The target was UPF0250 protein MARPU_16705, from Pseudomonadota. Its site comprised the face of a helix and the neighbouring strands, where a nanobody (VHH) was docked. All structures and changes in binding described here were computed, not observed in an experiment.

Target sequence: MSDSEETLLEFPCRFPIKAMGRASDDFQTLVVDIVERHAPGVEATAISTRPSNGGKWLAVTVTIEAHSKAQLDAIYAELTAHERVVWAL

Starting nanobody: EVQLVESGGGLVQTGGSLRLSCTASGSISNVYQIGWYRQVPGTQYELVAGITRNGILLYEDSVKGRFTISRDNAKNTLYLQMNSLKPEDTGMYYCAGFFKTYNAWSWGQGTQVTVSS

A model of the two together, with the target as the first chain:
């Protein structure tokens, strides 16, 4: 069995995680809570939120210090599975 | 893991059309999300068009009405039909998805699209 693809990222690295969903008062909190389960200690300055799609959506970016591909994959698995998250990047 | 290979890029004049194909080594129906991304040098990747886990199609505002994403699950192929191309559509186009079977991204190597004036 050949090795799996090696990640192109060199860890640790600063990694911006973006999640989009329908605008609501608690969407930023939802995204940050998911990210913090896998990358604790997210500072307020690492979070930005922008309206999208004419204000109908929010795009939340959480920049973390990522330590492994497995950590990132776990975050994306939780984000992409959540019913309130339309897309993650 | 699923391997993704893009094809169909090239040089085209403004107003022209291209059809991108992304052929997968396995099923592309078992995804949380799959789509086309583009990158202009010095920028981050931007979603161009995507298919959500519920089959809903997403498009970047600047391509709505001009681009069409589609998927042929029997052929394990994702398509992007690109009509009315503009110079600002120039970039490297990637097929990528987040797959349920291994909870990870798979990315293609990209295909260049260049739109001349």
């Amino acid at each position: 069995m050949s090795d799996s693809e090696e990640t192109l990222l060199e860890f640790p690295c600063r990694f911006p995680i973006k999640a989009m969903g329908r605008a609501s008062d608690d969407f930023q909190t939802l995204v940050v809570d998911i990210v913090e389960r896998h990358a604790p200690g997210v500072e307020a300055t690492a979070i930005s939120t922008r309206p999208s799609n004419g204000g109908k959506w929010l795009a939340v970016t959480v920049t973390i210090e990522a330590h492994s591909k497995a950590q990132l994959d776990a975050i994306y698995a939780e984000l992409t599975a959540h019913e309130r998250v339309v897309w993650a990047l | 893991e699923v391997q993704l290979v893009e094809s169909g890029g090239g040089l085209v004049q403004t107003g022209g059309s291209l059809r991108l194909s992304c052929t997968a080594s396995g099923s592309i129906s078992n995804v949380y999300q799959i789509g086309w991304y583009r990158q202009v040098p010095g920028t981050q990747y931007e979603l161009v068009a995507g298919i959500t886990r519920n089959g809903i199609l997403l498009y970047e505002d600047s391509v709505k009405g001009r681009f069409t994403i589609s998927r042929d699950n029997a052929k394990n192929t994702l398509y992007l039909q690109m009509n009315s191309l503009k110079p600002e559509d120039t970039g490297m186009y990637y097929c990528a998805g987040f797959f349920k079977t291994y909870n990870a991204w798979s990315w293609g190597q990209g295909t260049q699209v260049t739109v001349s004036s």

Residues were numbered sequentially along each chain, not by an antibody scheme. At the start, the nanobody's Gln33, Tyr37, Leu47, Thr52 and Leu58 surrounded the target's strand residue Trp87. Its Tyr32, Arg53, Phe98, Asn103 and Trp105 lay along the target helix bearing Tyr76, Ala77, Thr80 and Ala81. Every mutation was made in the nanobody, on the current lead, which was initially the starting design.

## Mutant 1

Ile51 to Phe, in CDR2, scored below the starting design. Ile51 had grazed target Trp87, whereas Phe made no lasting contact. Binder Thr52 and Asp61 gained contacts with target Val86 and Asn53, respectively, so the interface gave no clear reason for the decline.

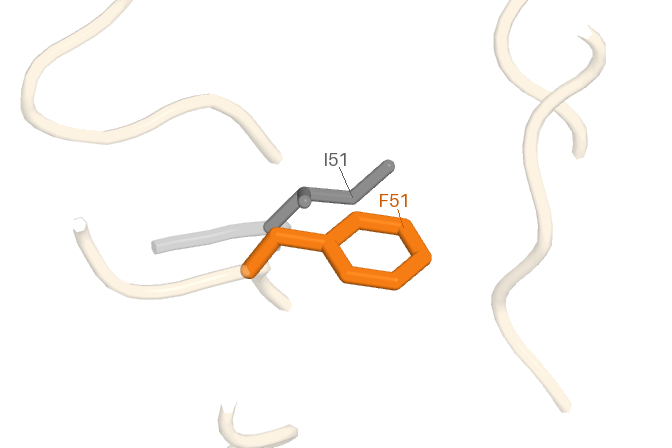
Ile51 to Phe, with the old side chain gray and the new one orange; target residues, blue in these close-ups, were too distant to draw. Each close-up shows one of several predicted models, with close polar atoms joined by dashes; the text counts only contacts that most of the models share.

## Mutant 2

Gln33 to Ile in CDR1, with Gly50 to Glu, Ile51 to Val and Arg53 to Asp in CDR2, was expected to hurt binding severely. The complex could not be modelled reliably. Gln33 had hydrogen-bonded to the target backbone at Ala88, and Arg53 at Thr80 and Ala81. Neither Ile nor Asp has a side-chain donor to replace those bonds, although no single mutation could be blamed.

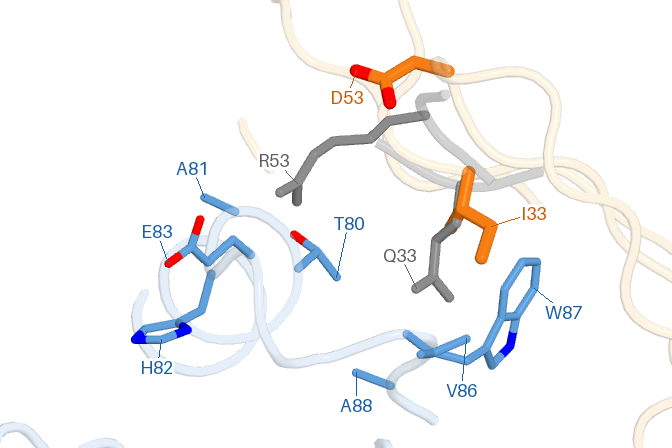
Gln33 to Ile and Arg53 to Asp, overlaid on the earlier pose near target Thr80, Ala81, Trp87 and Ala88.

## Mutant 3

Thr52 to Asn and Asn54 to Arg, both in CDR2, scored above the starting design and became the current lead. Asn52 kept threonine's packing on target Trp87 and added a hydrogen bond to the Val86 backbone. Arg54 just reached target Glu83 and Val86, where Asn54 had made no stable contact. The amide and the longer side chain may both have contributed.

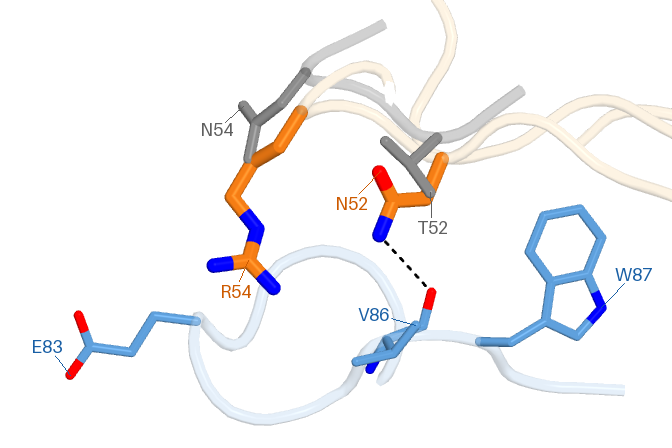
Thr52 to Asn and Asn54 to Arg beside target Glu83, Val86 and Trp87.

## Mutant 4

Tyr32 to Val (CDR1), Ile51 to Val and Leu58 to Gly (CDR2), and Phe98 to Trp (CDR3) together scored far below the current lead. No dependable pose emerged. Glycine removed a side chain that had packed on target Trp57, Val86 and Trp87, while tryptophan may have crowded the helix at Asp73, Tyr76 and Ala77.

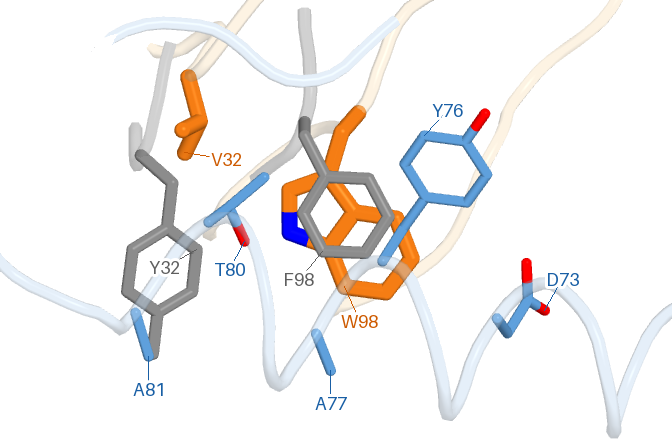
Phe98 to Trp and Tyr32 to Val near target Asp73, Tyr76, Ala77, Thr80 and Ala81.

## Mutant 5

Combining Tyr32 to Phe with Gly50 to Arg was expected to hurt greatly. The binding position became uncertain. Phe kept the type of ring that had rested on target Thr80 and Ala81, so the large, charged replacement for a glycine beside target Trp87 seemed the likelier cause, though it was not tested alone.

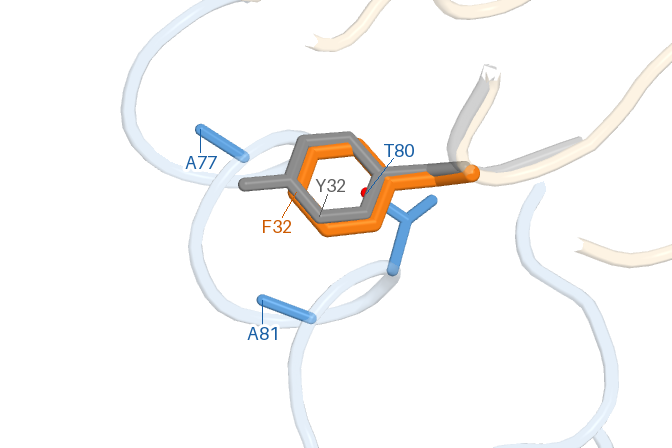
Tyr32 to Phe, overlaid on the earlier pose beside target Ala77, Thr80 and Ala81.

## Mutant 6

With Gly35 to Glu in CDR1 and Ile51 to Arg, the design scored far below the current lead. It could not be placed with confidence. Both original residues had lightly touched target Trp87, and long, charged side chains may have fitted poorly near that ring or within the nanobody's fold.

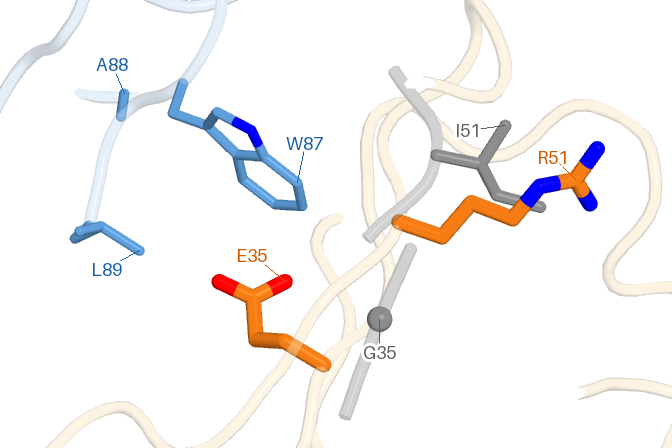
Gly35 to Glu and Ile51 to Arg near target Trp87, Ala88 and Leu89.

## Mutant 7

Asn103 to Ala, in CDR3, was expected to hurt. Asn103 had packed against target Ala77, but the shorter alanine only brushed Asp73 and Ala77, suggesting a looser fit to the helix in this background.

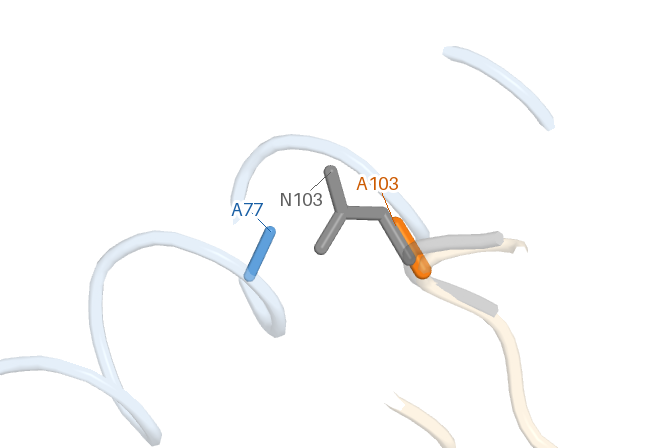
Asn103 to Ala beside target Ala77.

## Mutant 8

Ala104 to Ile, in CDR3, scored far below the current lead. Alanine had sat just within reach of target Lys69 and Asp73, and with isoleucine no reliable complex was obtained. A bulky hydrophobic group probably suited this charged patch poorly.

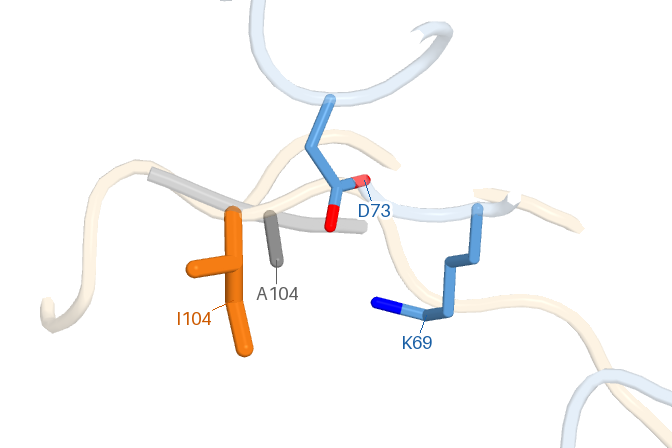
Ala104 to Ile beside target Lys69 and Asp73.

## Mutant 9

Leu58 to Val was expected to help, and this mutant became the current lead. Valine still packed on target Trp57 and Trp87 but gave up leucine's contact with Val86. Its compact, branched shape may have fitted the tryptophans better, although the contacts alone did not explain the gain.

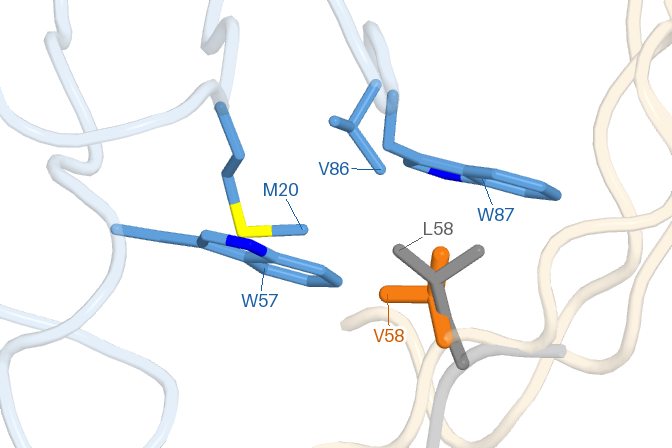
Leu58 to Val among target Met20, Trp57, Val86 and Trp87.

## Mutant 10

Tyr102 to Thr, in CDR3, scored below the current lead. Neither residue held a contact with the target, yet binder Tyr37 stopped packing on target Trp87, and binder Asn103 on target Ala77. The tyrosine may have supported the loop's shape indirectly.

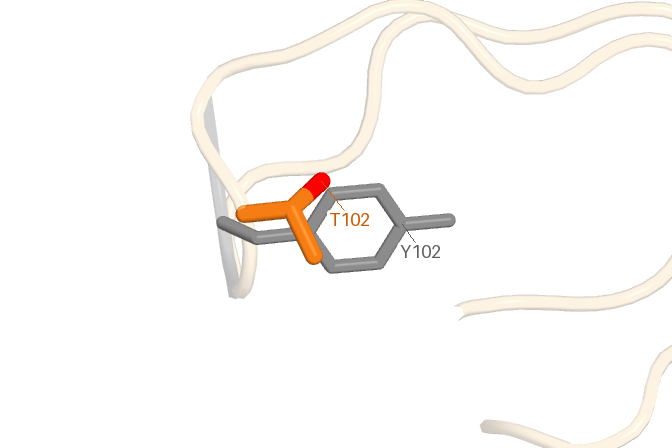
Tyr102 to Thr, with no target residue near enough to draw.

## Mutant 11

Arg53 to Pro, together with Phe98 to Met, Asn103 to Lys and Ala104 to Ser, was expected to hurt badly. The model found no convincing pose. Proline could not supply arginine's hydrogen bonds to the target helix, and methionine lacked the ring that had covered it from Asp73 to Thr80. The individual effects remained unresolved.

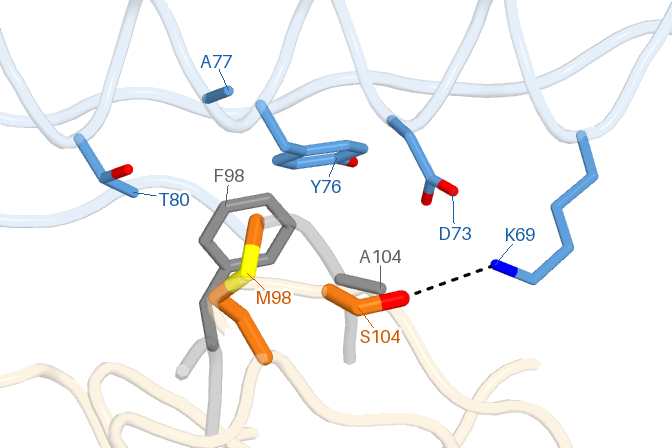
Phe98 to Met and Ala104 to Ser near target Lys69, Asp73, Tyr76, Ala77 and Thr80.

## Mutant 12

A mutant carrying Gly50 to Asn, Asn52 to Asp, Arg54 to Thr and Phe98 to Leu scored far below the current lead. Its docking was unreliable. Asn52 and Arg54 had hydrogen-bonded to the target backbone at Val86 and Glu83, respectively. Aspartate's lack of a donor, threonine's short reach, added bulk at position 50 or loss of the Phe98 ring could each have mattered.

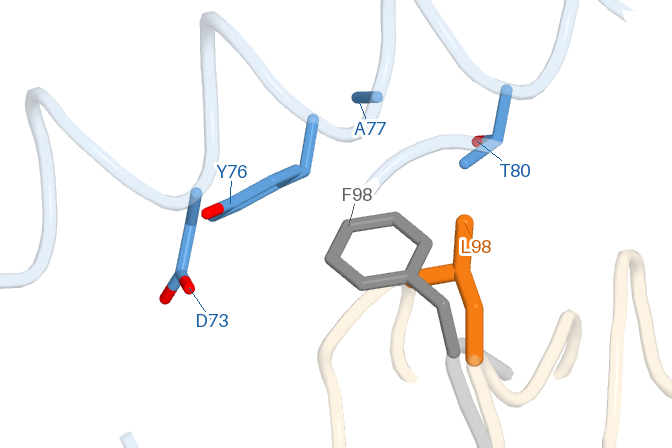
Phe98 to Leu, overlaid on the earlier pose beside target Asp73, Tyr76, Ala77 and Thr80.

## Mutant 13

Tyr32 to Asn scored level with the current lead and was not retained. Tyrosine had packed on target Thr80 and Ala81, whereas asparagine packed on Thr80 and hydrogen-bonded to it. The polar contact apparently offset the lost ring.

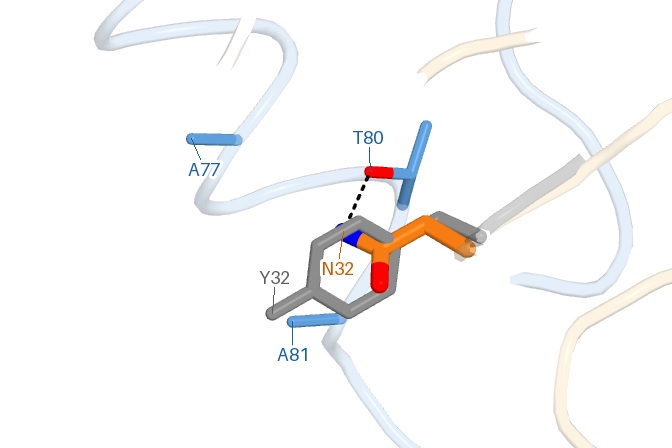
Tyr32 to Asn beside target Ala77, Thr80 and Ala81.

## Mutant 14

Val31 to Ala and Tyr32 to Asn in CDR1, with Lys100 to Arg and Asn103 to Ala in CDR3, scored above the current lead and replaced it. Asn32 again hydrogen-bonded to target Thr80, Ala103 only skimmed the helix, and binder Tyr37 lost its packing on target Trp87. Positions 31 and 100 made no persistent target contact before or after. Since Asn32 alone had been neutral and Ala103 alone unfavorable in an earlier lead, the gain had no evident source in these contacts.

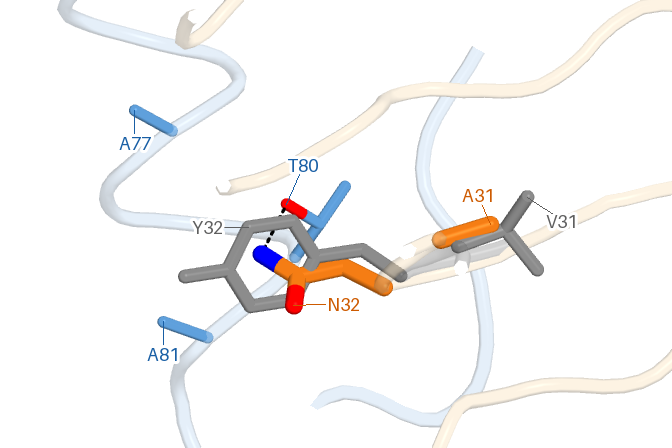
Tyr32 to Asn and Val31 to Ala near target Ala77, Thr80 and Ala81.

## Mutant 15

Arg53 to Ser with Val58 to Ile was expected neither to help nor to hurt, and the current lead stood. Arg53 by now only grazed target Thr80 and Ala81, and serine lost even that contact. Isoleucine kept the packing on target Trp57 and Trp87 and extended it to Met20. Both mutations may have been tolerated, or their effects may have cancelled.

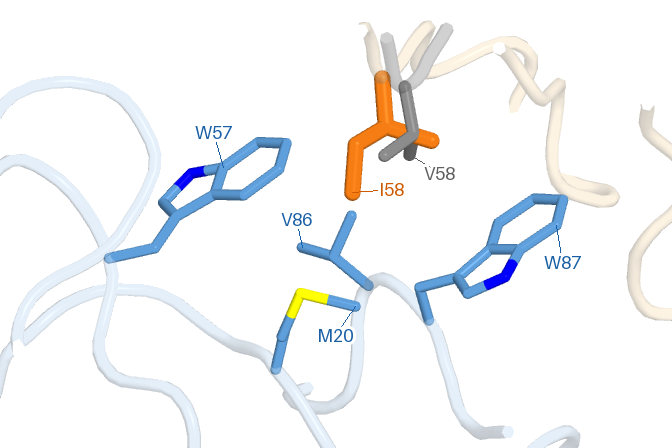
Val58 to Ile among target Met20, Trp57, Val86 and Trp87.

## Mutant 16

Phe98 to Tyr scored far below the current lead. Tyrosine still packed on target Tyr76, Ala77 and Thr80, but exchanged packing on Asp73 for hydrogen bonds to the Asp73 and Ala77 backbone. Binder Trp105 also gained contact with target Met1. These changes did not explain so large a fall, though burying a hydroxyl against the helix may have been costly.

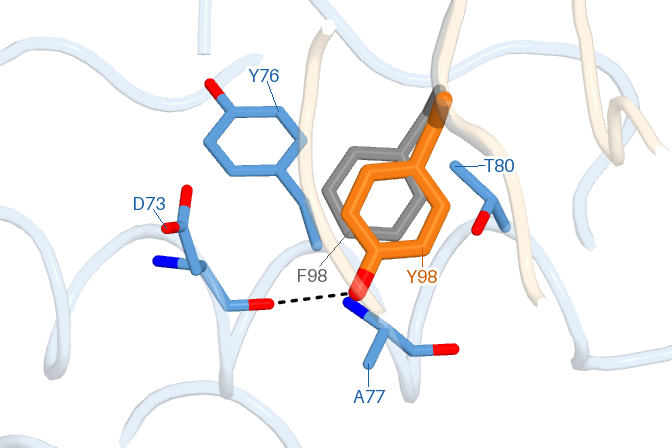
Phe98 to Tyr against target Asp73, Tyr76, Ala77 and Thr80.

## Mutant 17

Gln33 to Met was expected to hurt. Methionine packed on target Thr80, Trp87 and Ala88 but lost glutamine's hydrogen bond to the Ala88 backbone. The added packing apparently did not compensate.

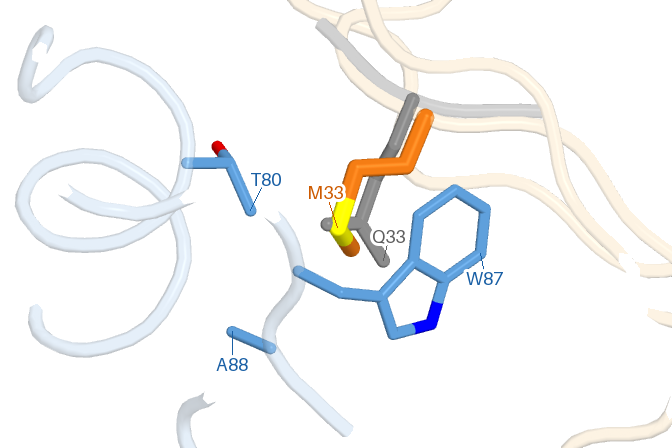
Gln33 to Met beside target Thr80, Trp87 and Ala88.

## Final design and preferences of the site

Mutant 14 was the best design overall, scoring far above the start with a confidently modelled interface. It carried Ala31, Asn32, Asn52, Arg54, Val58, Arg100 and Ala103.

Final nanobody: EVQLVESGGGLVQTGGSLRLSCTASGSISNANQIGWYRQVPGTQYELVAGINRRGILVYEDSVKGRFTISRDNAKNTLYLQMNSLKPEDTGMYYCAGFFRTYAAWSWGQGTQVTVSS

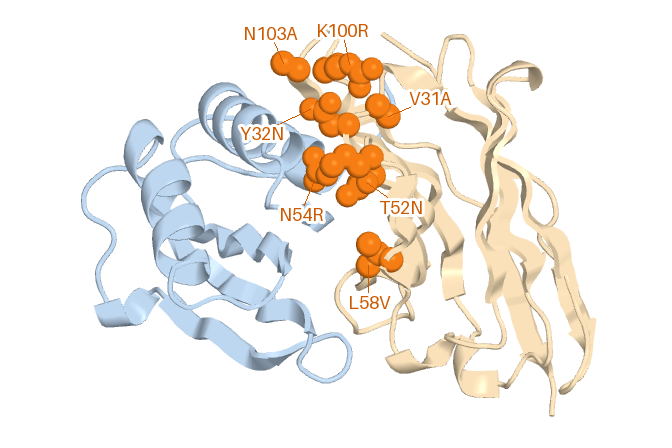
The final complex, with the target pale blue, the nanobody pale orange and side chains that differ from the start as orange spheres.

The predictions favored a binder that enclosed target Trp87 while bonding to the nearby backbone. Binder Leu47 and a branched hydrophobic residue at position 58 packed on the ring, and Tyr37 hydrogen-bonded to this residue. Side-chain donors served the target backbone: Gln33 at Ala88, Asn52 at Val86, and Arg54 at His82, Glu83 and Val85. On the target helix, the preference was for Phe at binder position 98, with Trp105 against target Tyr76 and either Tyr or Asn at position 32 against target Thr80.

The predictions disfavored a hydroxyl on Phe98, Met in place of Gln33, Phe at 51, Thr at 102 and Ile at 104. They also favored keeping Gly35 and Gly50, although larger residues there were tested only alongside other mutations.